The starting design is an antibody Fv, modelled against a DUF1850 domain-containing protein from Pseudomonadota.

Target: MSACLMIGGVALGLAAGTFELEWTHSVEKIGWRESWRVEDGALHLDEARVRGSGAGMEPGPEARLQNGWWVWAPGLSIPALDLAASGATGAGWRLCADGNCREIGTDPGKAIHLTPC

Starting design: VH: QVQLVQSGAEVKKPGASVKVSCKASGYFFKGGFINWVRQAPGQGLEWMGEILIFNDQRYYDEKFQGRVTMTRDTSISTAYMELSRLRSDDTAVYYCARVNFFTRSGGDYWGQGTTVTVSS VL: DIQMTQSPSFLSASVGDRVTITCRASQSVYSNVAWYQQKPEKAPKRLIYKASTLDSGVPSRFSGSGSGTEFTLTISSLQPEDFATYYCQQLKSLPATFGQGTKLEIK

This is the structural model for those sequences.
């Protein structure tokens, strides 16, 4: 069963019903990844990963170190997600689904609104 | 010692905006969330939204979507909540609370609260 | 949105009594519930998270239990300083809704 994600007013079909969000802080060289699932009219954050020094982060028993990434299962469910949009001097978001990726939020402007469709 | 210190009380007229600050100390500010919760006089707690300080990711209750903006300035370890187009039913005490990045189990440290009064 | 319904809304009890406050979620939140105590003119204080884990520094007379849709906060022997309003909060989904509160009056 496929799902659908609206990205700032543009629909994207999801064959697996999932998408990944990636963000990299260029100055601190910290990687961030989120694995999302679209189901029952909501967005579900099934897994999160952070890579880098951790910058003083205090992982609890919920997180495991895997291949240089701290990995945990947030279990969060939300109806919509707003991603901050930053200009050429800030970081954008990379959204990947079904083996295809796109850059979003790379220009200054309104937040990028993600919803099930 | 973890501490969240909020800005002082505000009195506003309907239609105005208010911006409440929440200065954090005693922990790694980037490694957590700040939640904003309000409480109208004689009423219960109302969750407004949260911001992940690390990457500026934000989540707002639909009730406030379009009127609320949550931001942070990591250089001074401060989070902000701005509410626009104020109405009299926005009169409340506004709290910031820290939520642990990994456990995500509610607010473990709270600011002292900021009273915002909206009256004509 | 997941609604959290507390009962009772008001409770009057004597020092030494065992007090139980319940919270019902409109759909399963697994064990993602926190309990807070709020005294007049003060910020809330978290007592319990993940339904049953007691926060550091919270007296052992407080305990939490439940999973799915039914949750309880128990005070095994009520003390005078326990006069407060108590709230549950679900953390499974956003908005992270609170129950309406239970005001505990101590005779």
């Amino acid at each position: 069963m496929s799902a659908c994600l609206m990205i700032g007013g543009v629909a994207l079909g999801l064959a697996a019903g999932t998408f990944e969000l990636e963000w990299t802080h260029s100055v601190e060289k910290i990687g961030w990844r989120e694995s999302w699932r679209v189901e029952d009219g909501a967005l579900h954050l099934d897994e999160a990963r952070v890579r880098g020094s951790g910058a003083g982060m205090e992982p609890g028993p919920e997180a495991r170190l895997q291949n240089g990434w701290w990995v945990w299962a947030p279990g969060l469910s939300i109806p919509a997600l707003d991603l901050a949009a930053s200009g050429a001097t800030g970081a954008g978001w990379r959204l990947c689904a079904d083996g295809n990726c796109r850059e979003i939020g790379t220009d200054p402007g309104k937040a990028i609104h993600l919803t099930p469709c | 010692q973890v501490q969240l210190v909020q800005s002082g009380a505000e009195v506003k007229k309907p239609g105005a905006s208010v911006k409440v600050s929440c200065k954090a100390s005693g922990y790694f500010f980037k490694g957590g969330f700040i939640n904003w919760v309000r409480q109208a006089p004689g009423q219960g707690l109302e969750w407004m939204g949260e911001i992940l300080i690390f990457n500026d990711q934000r989540y707002y209750d639909e009730k406030f979507q379009g009127r609320v903006t949550m931001t942070r300035d990591t250089s001074i370890s401060t989070a902000y909540m701005e509410l626009s187009r104020l109405r009299s039913d926005d009169t409340a005490v506004y709290y910031c609370a820290r939520v642990n990045f990994f456990t995500r189990s509610g607010g473990d440290y709270w600011g002292q609260g900021t009273t915002v009064t909206v009256s004509s | 949105d997941i609604q959290m319904t507390q009962s009772p809304s008001f409770l009057s009890a004597s020092v030494g009594d065992r007090v139980t406050i319940t919270c019902r979620a409109s759909q399963s939140v697994y064990s993602n519930v926190a309990w807070y105590q709020q005294k007049p003119e003060k910020a809330p204080k978290r007592l319990i998270y993940k339904a049953s884990t007691l926060d550091s520094g919270v007296p052992s007379r407080f305990s939490g239990s439940g999973s799915g849709t039914e949750f309880t906060l128990t005070i095994s022997s009520l003390q005078p300083e326990d006069f407060a309003t108590y709230y549950c909060q679900q953390l499974k989904s956003l908005p992270a809704t609170f129950g309406q509160g239970t005001k505990l009056e101590i005779k």

Nothing here has been measured: the structures and the effects of mutations all come from computational prediction. Residues are numbered sequentially along each chain, and the antibody's are marked heavy or light.

The heavy chain covers a surface rich in tryptophan. In CDR-H2, heavy Leu52, Phe54 and Asn55 lie against a patch formed by target Trp23, Ile30, Trp32 and Trp93. In CDR-H3, heavy Phe101 and Phe102 both meet target Met57 and Trp72, while heavy Lys30 in CDR-H1 pairs with target Glu28. The light chain's CDR-L3 runs along target Gly75 to Ile78, partly through backbone hydrogen bonds. Each step is compared with its parent, the best design up to that point.

## Step 1: Heavy 57 and 104

What happens with heavy Gln57Asn and heavy Arg104Met?

Prediction: The pair is expected to hurt. In the parent, heavy Gln57 hydrogen-bonds to target Glu34 and touches Leu81 and Trp93, while heavy Arg104 rests on target Leu76. A shorter amide may fail to reach, but the variant has no reliable placement in which to check. The parent stays.

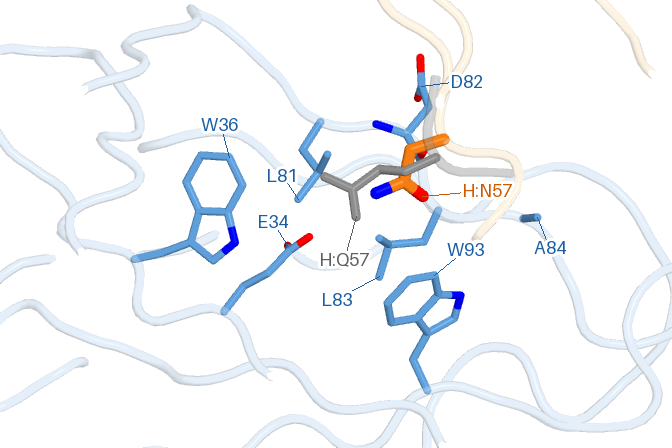
Heavy Gln57Asn near target Glu34, Leu81 and Trp93, with the old side chain gray, the new one orange and the target blue. In every panel, a dashed line is a polar contact in that particular model; the description keeps to bonds found in a majority of the models.

## Step 2: Heavy 54 and 55

How do the neighbours heavy Phe54Met and Asn55His fare?

Prediction: A weaker binder is expected. The parent's heavy Phe54 lies against target Trp23, Ile30 and Trp32, and heavy Asn55 against target Trp23 and Trp93. Histidine may be awkward beside these rings, though the new contacts are too uncertain to tell. Neither mutation is kept.

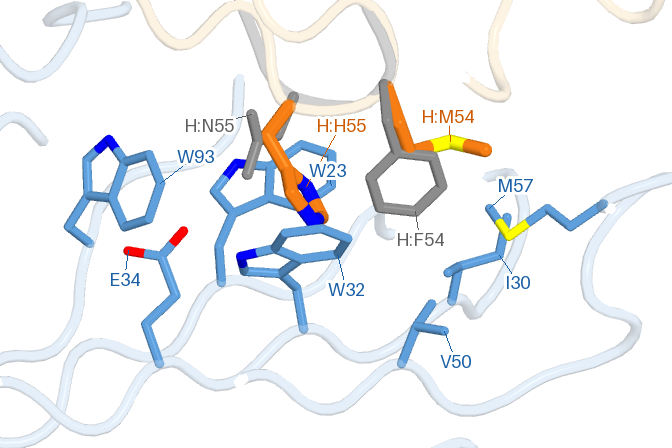
Heavy Phe54Met and Asn55His, overlaid on the parent's pose, near target Trp23, Trp32 and Trp93.

## Step 3: Heavy 55 and 59

What about adding aromatic bulk with heavy Asn55Tyr and Tyr59Trp?

Prediction: This is expected to hurt, so the parent stands. Heavy Asn55 already touches target Trp23 and Trp93, and heavy Tyr59 meets target Ile78 and Leu81. Larger rings might crowd these sites, but no dependable complex emerges to show it.

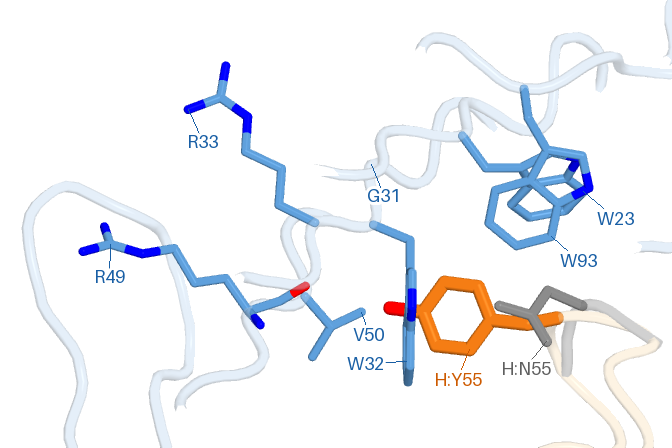
Heavy Asn55Tyr, overlaid on the parent's pose, near target Trp23, Trp32 and Trp93.

## Step 4: Heavy 101 and light 32

Where do heavy Phe101Met and light Asn32Lys take us?

Prediction: The variant is expected to be a much stronger binder. Heavy Met101 keeps the ring's contacts with target Trp32 and Met57, adds Val50, and trades packing against Trp72 for a backbone hydrogen bond to it. Its flexible chain may follow this surface better. Light Asn32 has no steady partner, whereas the longer lysine hydrogen-bonds to the backbone of target Pro74 and touches Gly75.

Elsewhere, light Lys50 gains a salt bridge to target Glu62, and heavy Gln57 and light Ser93 gain hydrogen bonds to the target backbone, while some packing at target Ser77, Leu81 and Ala84 goes. The two mutations cannot be credited separately, and both enter the new parent.

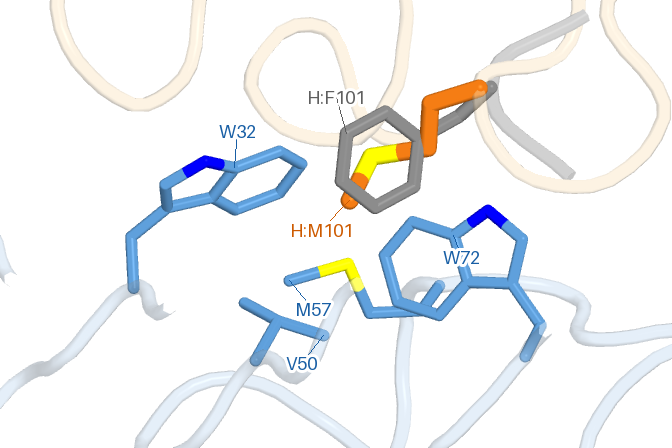
Heavy Phe101Met among target Trp32, Val50, Met57 and Trp72.

## Step 5: Heavy 102 and light 93

What follows from heavy Phe102Asn with light Ser93Lys?

Prediction: Together they are expected to hurt badly. Heavy Phe102 sits among target Val50, Met57, Pro59, Ala63 and Trp72, and light Ser93 hydrogen-bonds to the backbone of target Ser77. The variant cannot be placed reliably, but a small polar amide seems a poor substitute for a ring in such nonpolar surroundings. Both are dropped.

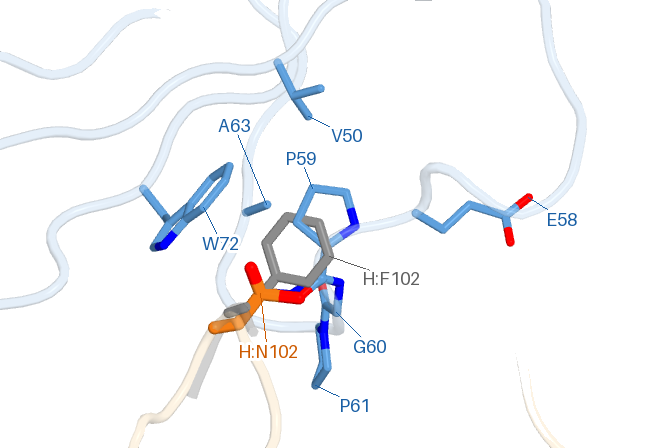
Heavy Phe102Asn beside target Val50, Pro59, Ala63 and Trp72.

## Step 6: Heavy 32 and 54

What would you expect of heavy Gly32Ser and Phe54Ile?

Prediction: They are expected to help, and both are carried forward. Heavy position 32 has no steady target contact before or after. Heavy Ile54 keeps target Ile30 and Trp32 but gives up the ring's contacts with Trp23, Val50 and Met57, so contacts alone do not explain the gain. Perhaps the compact, branched side chain fits with less strain, or serine steadies CDR-H1.

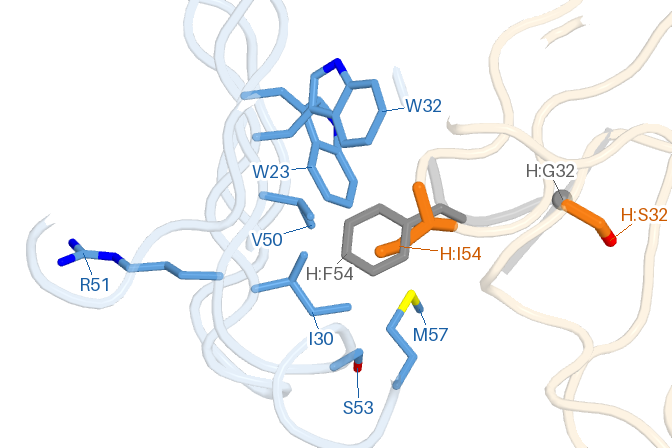
Heavy Gly32Ser and Phe54Ile with target Trp23, Ile30, Trp32 and Met57.

## Step 7: Heavy 28 and 102

How does the design respond to heavy Phe28Leu and Phe102Leu?

Prediction: It is expected to be a far weaker binder, and the parent is retained. Heavy Phe28 normally lies on target Ser53 and Met57, and heavy Phe102 in the patch around target Trp72. The new arrangement is uncertain. Since leucine is also hydrophobic, the size or flatness of one or both rings may matter.

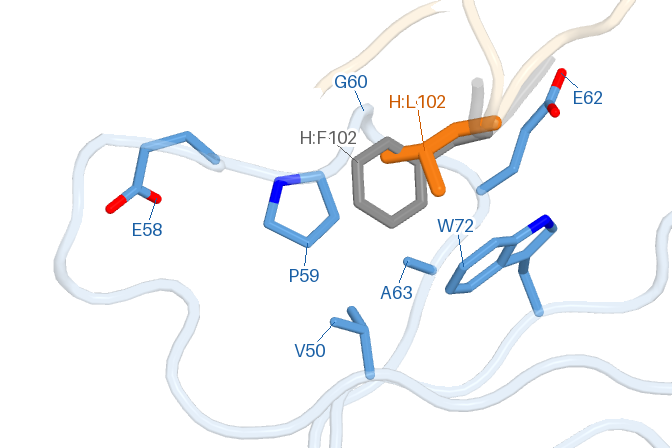
Heavy Phe102Leu near target Val50, Pro59 and Trp72.

## Step 8: Heavy 52 and 102

And heavy Leu52Met together with heavy Phe102Val?

Prediction: These are expected to hurt greatly. Heavy Met52 touches target Trp32, as leucine does. Heavy Val102 reaches only target Trp72, losing Val50, Met57, Pro59 and Ala63, and heavy Met101 loses its backbone hydrogen bond. Valine probably underfills the site, and gains at heavy Asn55 and light Leu94 do not compensate. Neither mutation stays.

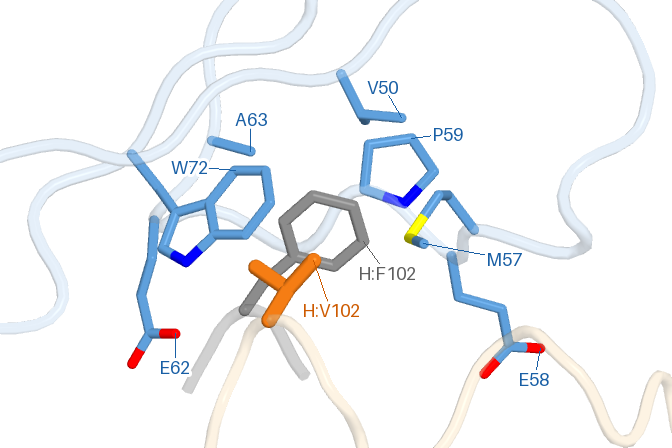
Heavy Phe102Val with target Val50, Met57, Pro59 and Trp72.

## Step 9: Heavy 28 and 55

Which way do heavy Phe28Val and Asn55Glu move the design?

Prediction: A much weaker binder is expected, leaving the parent in place. Heavy Val28 keeps target Met57 and exchanges Ser53 for Gly56. Heavy Glu55 keeps target Trp23, adds packing on Trp32 and Trp93, and hydrogen-bonds to Trp32, but it also brings a negative charge close to target Glu34. That repulsion, the lost ring, or both may outweigh the added contacts.

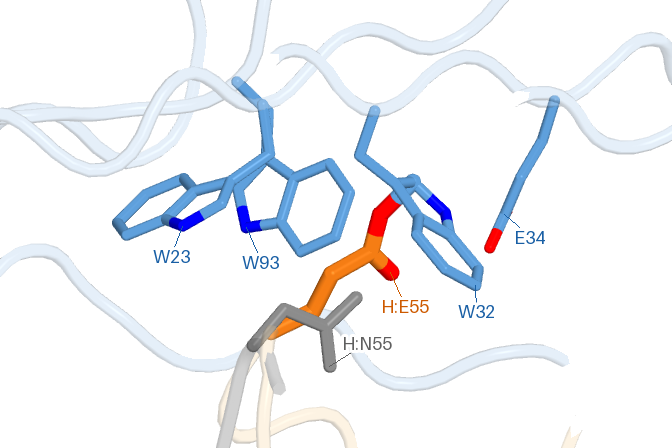
Heavy Asn55Glu among target Trp23, Trp32, Glu34 and Trp93.

## Step 10: Heavy 28 and 30

What do heavy Phe28Tyr and Lys30Gly do?

Prediction: Binding is expected to be about the same, and the parent stays. Heavy Tyr28 preserves the ring's contacts with target Ser53 and Met57 and adds Gly56. Heavy Gly30 loses the salt bridge to target Glu28. Either that bridge contributes little, or added packing offsets its loss.

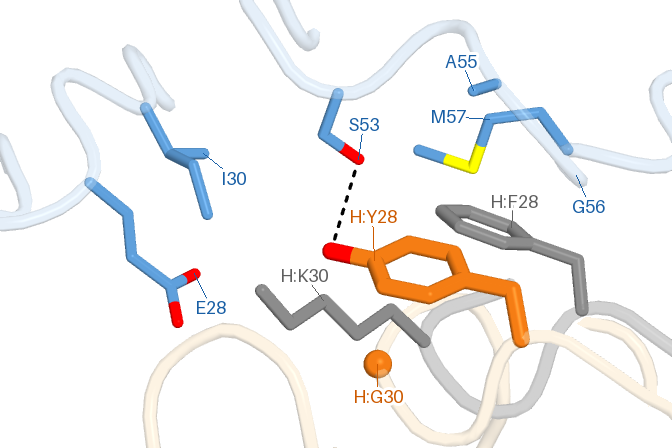
Heavy Phe28Tyr and Lys30Gly near target Glu28, Ser53, Gly56 and Met57.

## Step 11: Heavy 52 and 102

Suppose we combine heavy Leu52Ile with heavy Phe102Arg?

Prediction: The combination is expected to hurt severely and is set aside. The parent's heavy Leu52 touches target Trp32, and heavy Phe102 has nonpolar partners. No trustworthy pose results, but burying arginine's charge among those partners would probably be costly.

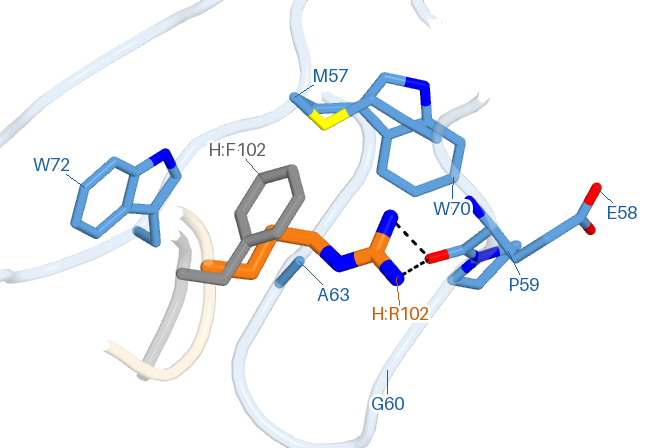
Heavy Phe102Arg near target Met57, Pro59, Trp70 and Trp72.

## Step 12: Heavy 103 and light 94

How about heavy Thr103Arg and light Leu94Met?

Prediction: This is expected to be a weaker binder. Heavy Arg103 keeps threonine's contact with target Glu62 and adds a salt bridge to it. Light Met94 covers target Leu76 and Ile78, just as leucine does. The contacts leave the decline unexplained, though ordering two more flexible side chains may carry a cost. The parent remains.

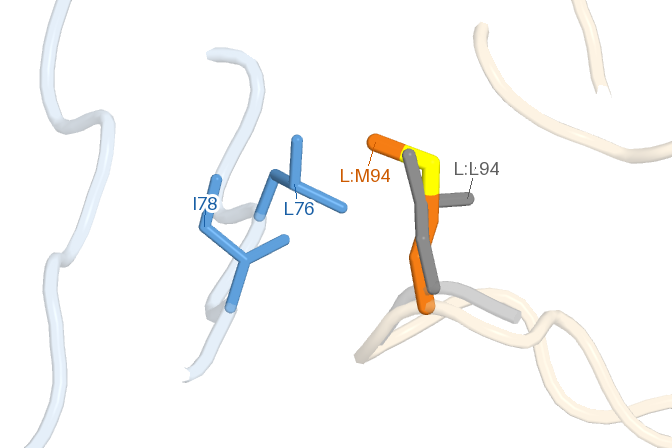
Light Leu94Met beside target Leu76 and Ile78.

## Step 13: Heavy 102 and light 91

What is the effect of heavy Phe102His with light Leu91Phe?

Prediction: They are expected to hurt a great deal, and neither is kept. Heavy His102 retains target Pro59, Ala63 and Trp72 and gains a backbone hydrogen bond to Trp72, but loses Val50 and Met57. Light position 91 only grazes target Leu76 either way. Despite new heavy-chain contacts elsewhere, the smaller, more polar ring seems ill suited to this patch.

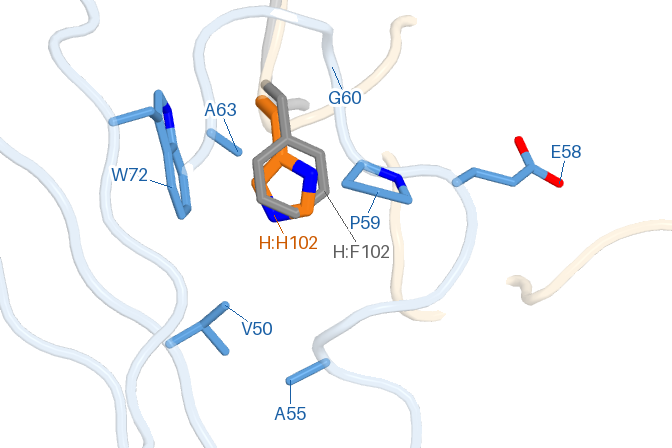
Heavy Phe102His with target Val50, Pro59, Ala63 and Trp72.

## Step 14: Heavy 30 and 57

How do heavy Lys30Asp and Gln57Met compare with the parent?

Prediction: They are expected to give a far weaker binder and are dropped. Heavy Met57 keeps target Trp93 and adds Glu34 and Leu81, while heavy Asp30 loses the bridge to target Glu28. Step 10 tolerates that loss, so likelier causes are an acid near target Glu28 or a nonpolar side chain against target Glu34.

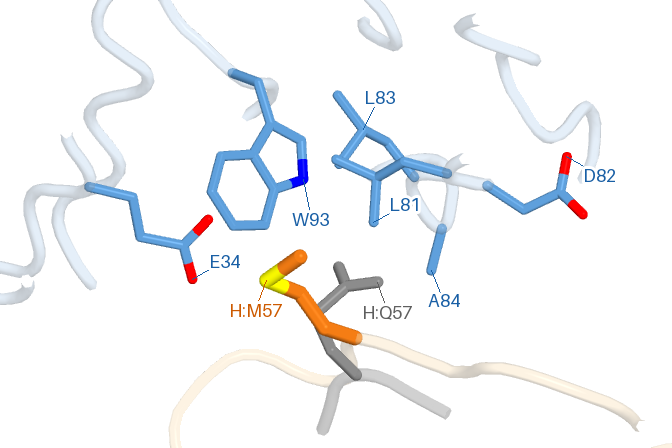
Heavy Gln57Met near target Glu34, Leu81 and Trp93.

## Step 15: Heavy 31 and light 92

What comes of heavy Gly31Met and light Lys92Asn?

Prediction: The pair is expected to hurt, so the parent holds. Heavy Met31 reaches target Met57, where glycine has no steady contact. Light Asn92 keeps the backbone pairing with target Ser77 but loses lysine's other hydrogen bonds, to Gly75 and Ser77. Light Lys32 shifts its bond from target Pro74 to Gly75, and heavy Phe102 loses target Val50. These losses may outweigh the new packing.

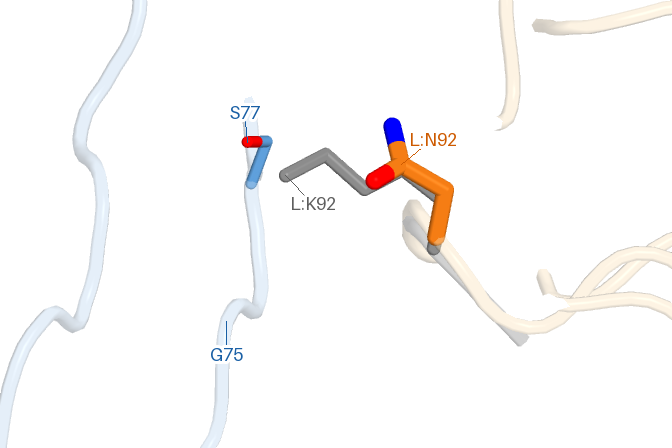
Light Lys92Asn beside target Gly75 and Ser77.

## Step 16: Heavy 57 and 102

What do two valines, heavy Gln57Val and Phe102Val, bring?

Prediction: A far weaker binder is expected, and neither is adopted. The parent's heavy Gln57 rests on target Trp93, and heavy Phe102 spans the patch around target Trp72. This variant's position is unresolved, but step 8 suggests that valine is too small to replace the ring.

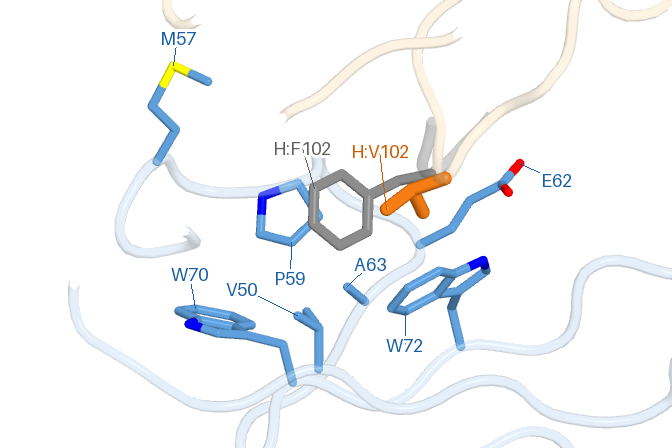
Heavy Phe102Val near target Val50, Met57, Pro59 and Trp72.

## The resulting design

The best design is the one from step 6, carrying heavy Gly32Ser, Phe54Ile and Phe101Met with light Asn32Lys. It is expected to be a much stronger binder than the start, and its interface is predicted with confidence.

Final design: VH: QVQLVQSGAEVKKPGASVKVSCKASGYFFKGSFINWVRQAPGQGLEWMGEILIINDQRYYDEKFQGRVTMTRDTSISTAYMELSRLRSDDTAVYYCARVNMFTRSGGDYWGQGTTVTVSS VL: DIQMTQSPSFLSASVGDRVTITCRASQSVYSKVAWYQQKPEKAPKRLIYKASTLDSGVPSRFSGSGSGTEFTLTISSLQPEDFATYYCQQLKSLPATFGQGTKLEIK

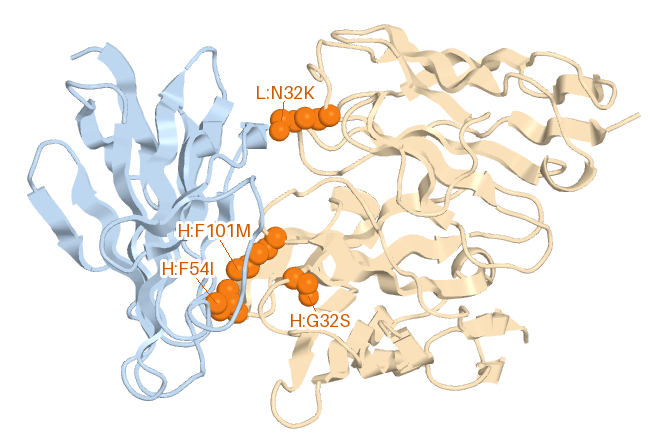
The final complex, with the target pale blue, the antibody pale orange and side chains that differ from the start as orange spheres.

So what does this target want? Because the mutations come in pairs, each preference is an inference. The predictions most consistently favor phenylalanine at heavy 102, against target Val50, Met57, Pro59, Ala63 and Trp72. Every variant with an aliphatic, polar or charged replacement fares far worse. Around target Trp32 they favor nonaromatic hydrophobic side chains, namely heavy Leu52, Ile54 and Met101, with serine at heavy 32 accompanying the isoleucine. Heavy 28 appears to want an aromatic ring against target Ser53 and Met57.

On the light chain, the predictions favor lysines at 32 and 92, long enough to hydrogen-bond to the backbone of target Pro74 and Gly75. Light Lys50 pairs with target Glu62, and light Leu94 covers target Leu76 and Ile78.

They also favor keeping the neutral amides of heavy Asn55 and Gln57, and avoiding bulky rings at heavy 55 or acids near target Glu28 and Glu34. Extra contacts alone are a poor guide, since several variants gain them and are still expected to bind more weakly.